The starting design was a nanobody (VHH) modelled against a HemN C-terminal domain-containing protein from Vibrio. All structures and binding effects described here were computed, not measured.

Target sequence: MQSNLCLQLHSSLHMDSLTLLRYLTLQPMGICHFAEIQSSITDYLSHPIDKVLNTLQSSDCIHLKENRIALTDFGLDFVEMNNYT

Starting nanobody: QVKLEESGGGSVQTGGSLRLTCAASGRTSSISATGWFRQAPGKEREFVSGIFWKGGLRGYADSVKGRFTISRDNAKNTVDLQMNSLKPEDTAIYYCAAVVRVRSPGKPSFDFYWGQGTQVTVSS

Numbering runs sequentially along each chain, not by an antibody scheme. The binder's Phe37, Phe47, Phe52, Val99 and Phe112 surrounded target Met29. In CDR3, Phe110 lay across the target's strands, touching Ile31, His63 and their neighbours, while CDR2 reached the helix bearing target Leu76. Binder Lys54, Arg101 and Asp111 formed salt bridges with target Asp77, Asp73 and Lys65, respectively. This design was the first baseline, and swaps were carried forward only when a variant improved on the baseline.

## Variant 1

With Gly35Arg, Gly55Asp and Asp111Asn in place, predicted binding was far weaker than the baseline's. No reliable pose emerged. Arginine may have crowded target Met29, aspartate may have repelled target Glu80, and asparagine lacked the charge that had paired with target Lys65.

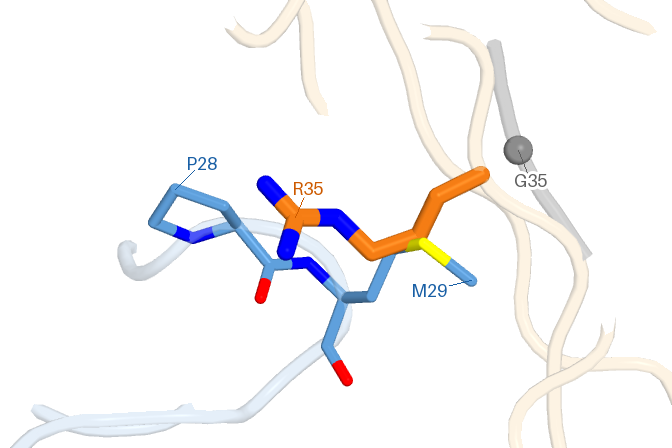
Gly35Arg laid onto the earlier pose near target Pro28 and Met29, with the old side chain gray, the new orange and target residues blue. Only one of the repeated predictions is pictured each time, with dashes for its possible hydrogen bonds; only those that persist from model to model count as bonds in the text.

## Variant 2

The modelled grip of the Phe52Tyr, Gly55Ser and Arg101His variant was tighter than before, and it became the baseline. Binder Tyr52 retained most of the ring's packing and added a hydrogen bond to the backbone of target Gly30. Binder His101 gave up the salt bridge to target Asp73 but hydrogen-bonded to target His63 and the Leu71 backbone. Binder Ser55 made little contact, while Arg103 gained a bridge to target Asp60. Rings that both pack and hydrogen-bond plausibly suited this partly polar surface, though no swap was isolated.

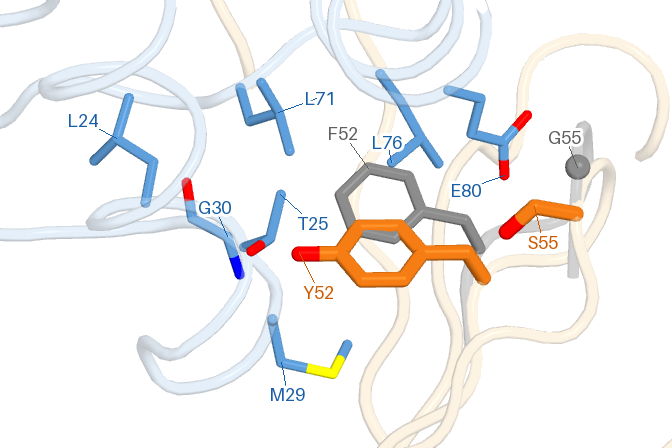
Phe52Tyr and Gly55Ser near target Met29, Gly30, Leu76 and Glu80.

## Variant 3

Tyr52Ser with Phe110Trp seemed to hurt predicted binding badly. The binder could not be placed with confidence. Serine removed a ring from beside target Met29, and tryptophan may have been too bulky for the site on the target's strands.

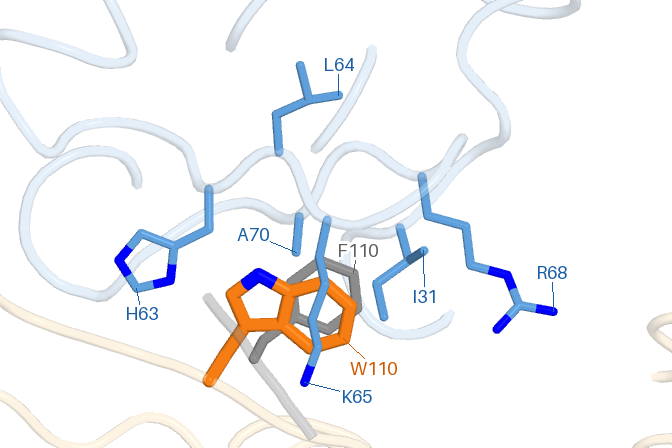
Phe110Trp near target Ile31, His63 and Lys65.

## Variant 4

The binder carrying Ser32Lys and Arg103Asn was predicted to bind far more weakly than the baseline. Its pose was uncertain. Binder Ser32 had only grazed target Asp73, whereas Arg103 had made a salt bridge to target Asp60 that neutral asparagine could not reproduce. Either swap could have been responsible.

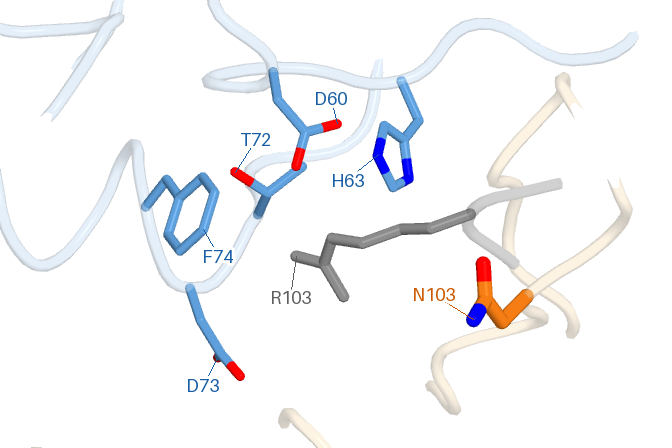
Arg103Asn near target Asp60 and His63.

## Variant 5

When Gly35Met and Phe112Trp were applied, computed binding fell sharply. No dependable complex resulted. Both swaps enlarged residues beside target Met29, which suggested overfilling of an already occupied space.

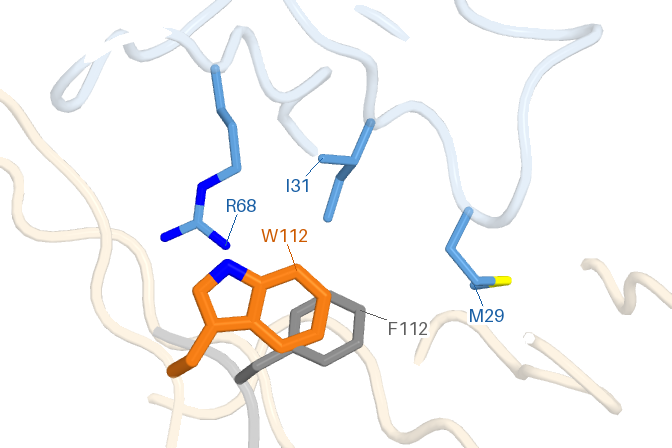
Phe112Trp near target Met29, Ile31 and Arg68.

## Variant 6

With Tyr52Asn and Leu57Ile in place, predicted binding was about the same as the baseline's. Binder Asn52 lost the ring's packing and its hydrogen bond to target Gly30, while position 57 remained peripheral. New packing of binder Lys54 and Ser55 against target Leu76 may have compensated.

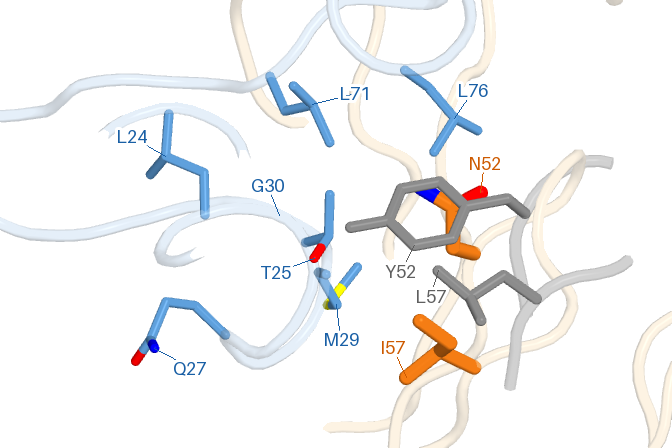
Tyr52Asn and Leu57Ile near target Thr25, Gly30 and Leu76.

## Variant 7

The modelled grip of the Thr34Ser and Tyr52Leu variant was neither appreciably tighter nor looser. Binder Leu52 still rested against target Met29, which Ser34 merely brushed, and binder Ser55 and Leu57 gained packing nearby. An aromatic ring at position 52 thus appeared dispensable in this setting.

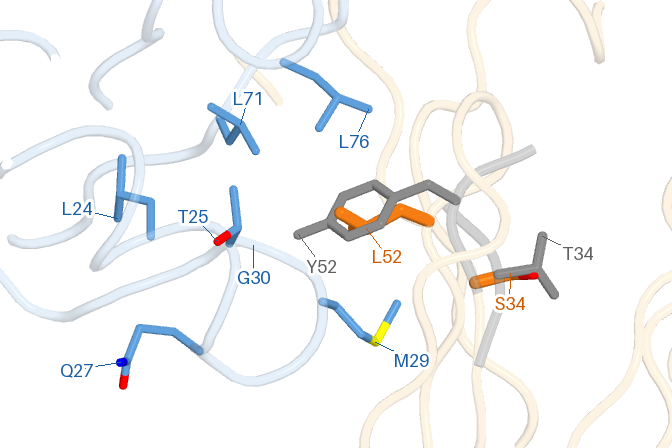
Tyr52Leu and Thr34Ser near target Met29, Leu71 and Leu76.

## Variant 8

Tyr52Val with His101Asn appeared very harmful to predicted binding. No trustworthy pose was found. Valine branches close to the backbone and may have fitted where leucine had with more difficulty, while asparagine may have failed to span target His63 and Leu71 as histidine did.

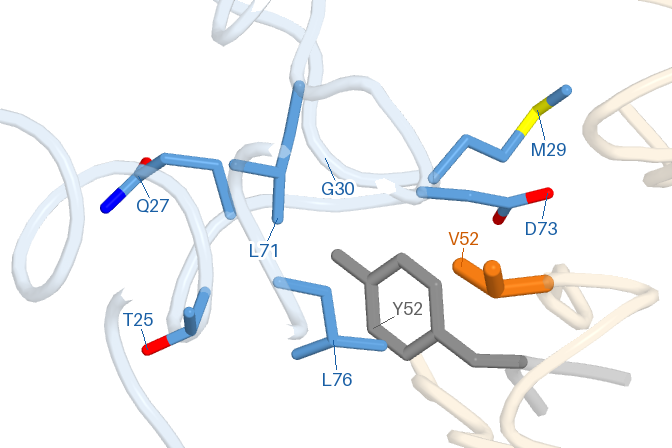
Tyr52Val near target Met29, Gly30 and Leu71.

## Variant 9

The binder carrying Ala33Val, Gly50Leu and Ala98Met was predicted to bind about as strongly as the baseline. Binder Leu50 gained packing on target Met29, but Tyr52 lost its own, along with its hydrogen bond to target Gly30. The added bulk apparently traded one contact for another.

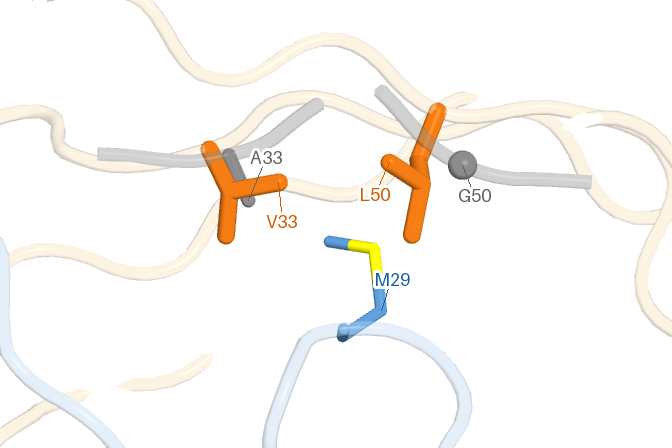
Ala33Val and Gly50Leu beside target Met29.

## Variant 10

When Thr34Asp and Tyr52Asp were applied, computed binding dropped steeply. The binder's placement was unresolved. In the earlier pose, both carboxylates would have sat near hydrophobic target Met29, where shedding their water would probably have been costly.

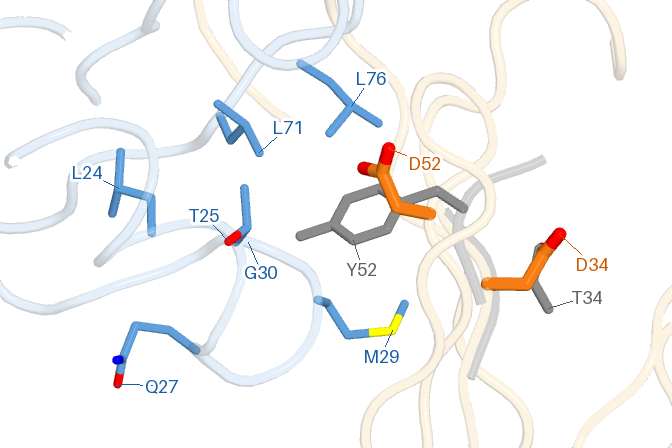
Tyr52Asp and Thr34Asp laid onto the earlier pose near target Met29 and Leu76.

## Variant 11

With Gly56Asp and Arg58Lys in place, predicted binding was far stronger, and this variant became the baseline. Neither position touched the target steadily, before or after. Binder Tyr52 gained packing on target Thr25 and Gly30 and a hydrogen bond to the Thr25 backbone, while a salt bridge to target Asp77 and a backbone hydrogen bond to target Lys65 disappeared. CDR2 may have settled differently, but the contacts did not explain so large a gain.

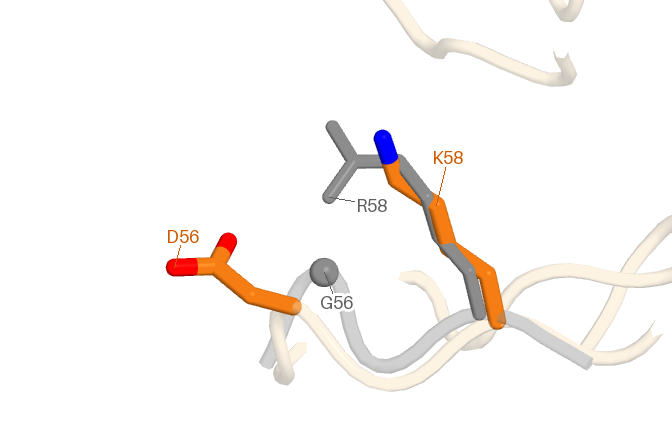
Gly56Asp and Arg58Lys, with no target residue close enough to draw.

## Variant 12

The modelled grip of the Thr34Lys and Phe110Met variant was far looser than before. Binder Met110 still touched target Ile31 and Ala70 but lost the ring's contacts with His63, Leu64, Lys65, Arg68 and Ile69. A flexible chain probably covered these strands less well than a flat ring, although binder Lys34 also brought a charge near target Met29.

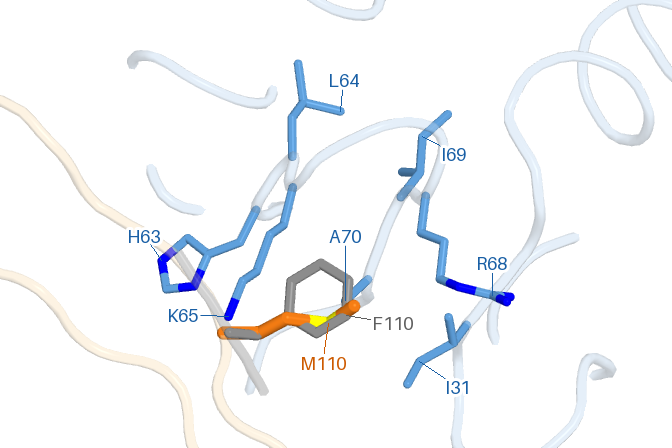
Phe110Met near target Ile31, His63, Lys65 and Ala70.

## Variant 13

Trp53Arg with Phe112Ile seemed to help predicted binding, and both swaps joined the baseline. Binder Trp53 had made no lasting contact, whereas Arg53 took over from Lys54 in a salt bridge with target Asp73. Binder Ile112 kept target Ile31 but let go of Met29. Arginine may have served the acidic site better, though the two swaps' contributions could not be separated.

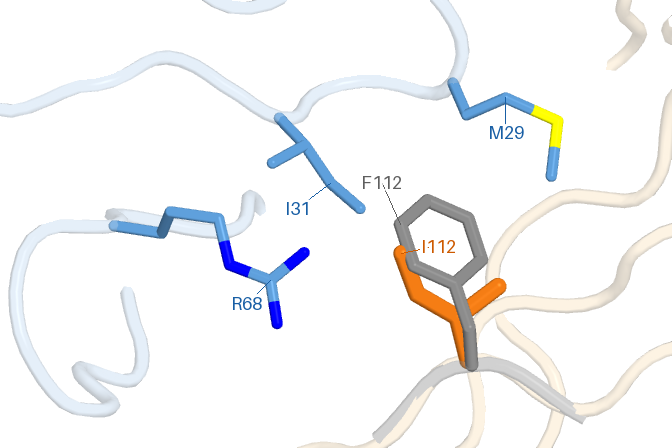
Phe112Ile near target Met29, Ile31 and Arg68.

## Variant 14

The binder carrying Arg53Leu and Ala98Pro was predicted to bind more weakly than the baseline. Leucine could not pair with target Asp73, and although binder Lys54 resumed that role, Ser55 lost its hold on target Leu76 and Glu80. Proline may also have strained the base of CDR3.

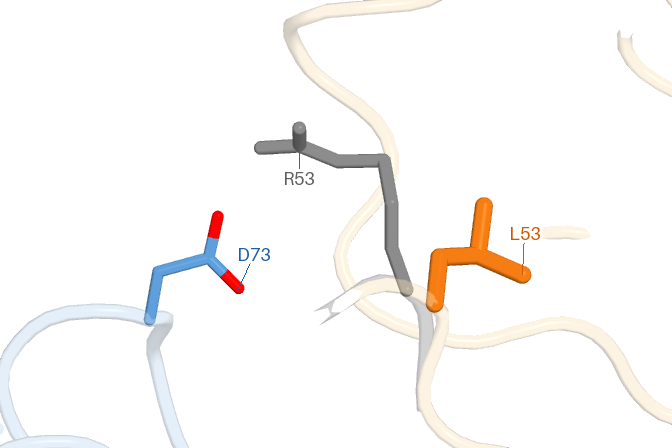
Arg53Leu near target Asp73.

## Variant 15

When Ala33Val, Ala97Ile and Ile112Arg were applied, computed binding went down. Binder Val33 and Ile97 lay against target Met29, but Tyr52 lost contact with it. Binder Arg112 still touched target Ile31, yet placed a positive charge beside target Arg68. Both crowding and repulsion were plausible causes.

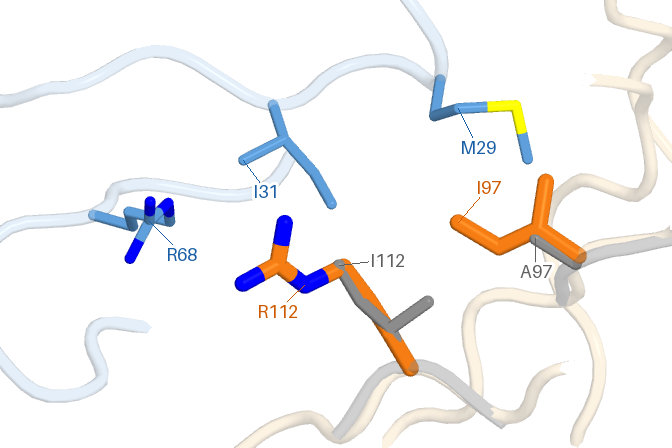
Ile112Arg and Ala97Ile near target Met29, Ile31 and Arg68.

## Variant 16

With Tyr52Val and Leu57Phe in place, predicted binding was far weaker than the baseline's. Binder Val52 touched only target Leu76, losing the remaining packing and the hydrogen bonds to the Thr25 and Gly30 backbones. Binder Phe57 gained packing on target Thr25 and Leu76, apparently without making up the loss.

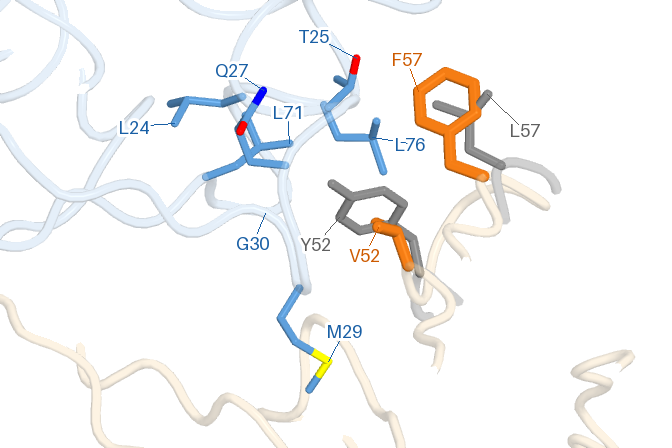
Tyr52Val and Leu57Phe near target Thr25, Gly30 and Leu76.

## Variant 17

The modelled grip of the Ser32Ala and Phe110Ile variant was much looser than before. Binder Ala32 lost only glancing contacts, but Ile110 no longer reached target Ile31, Leu64, Arg68 or Ile69. Binder Arg53 also lost its bridge to target Asp73. Reduced coverage of the strands was again a likely contributor.

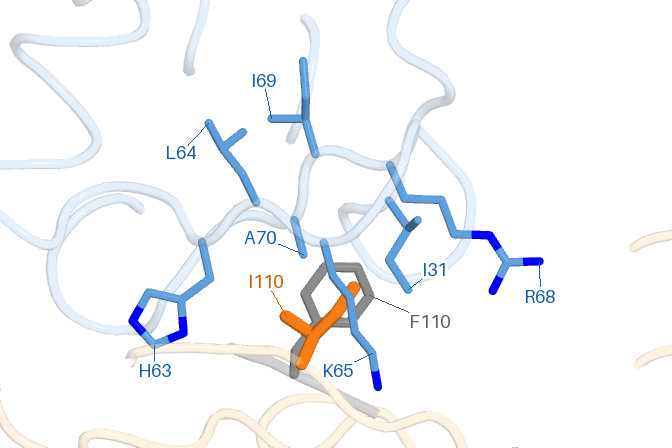
Phe110Ile near target Ile31, His63, Lys65 and Arg68.

## The resulting design

Variant 13 was the best overall, with predicted binding far stronger than the starting design's. It carried Phe52Tyr, Trp53Arg, Gly55Ser, Gly56Asp, Arg58Lys, Arg101His and Phe112Ile.

Final sequence: QVKLEESGGGSVQTGGSLRLTCAASGRTSSISATGWFRQAPGKEREFVSGIYRKSDLKGYADSVKGRFTISRDNAKNTVDLQMNSLKPEDTAIYYCAAVVHVRSPGKPSFDIYWGQGTQVTVSS

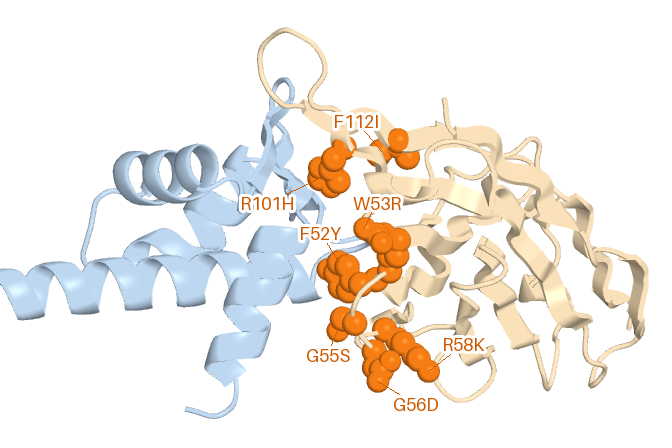
The final complex, with the target pale blue, the binder pale orange and side chains that differ from the start as orange spheres.

The predictions favored a hydrophobic cradle for target Met29 and Ile31, built from binder Ala33, Phe37, Val99 and Ile112, with Phe110 spread across the adjoining strands. Every variant replacing Phe110 fared far worse, though each carried another swap. Rings able to hydrogen-bond were favored at binder positions 52 and 101. At 52, leucine and asparagine were tolerated in an earlier baseline, whereas variants containing valine, serine or aspartate did poorly.

Around this core, the predictions favored complementary polar groups: binder Arg53, Arg103 and Asp111 opposite target Asp73, Asp60 and Lys65, and binder Ser55 beside target Glu80. The binder's Asp56 and Lys58 helped as a pair without steady contact. Extra bulk around target Met29 brought no predicted benefit, and the results argued against charges near that methionine or like charges facing target Arg68 and Glu80.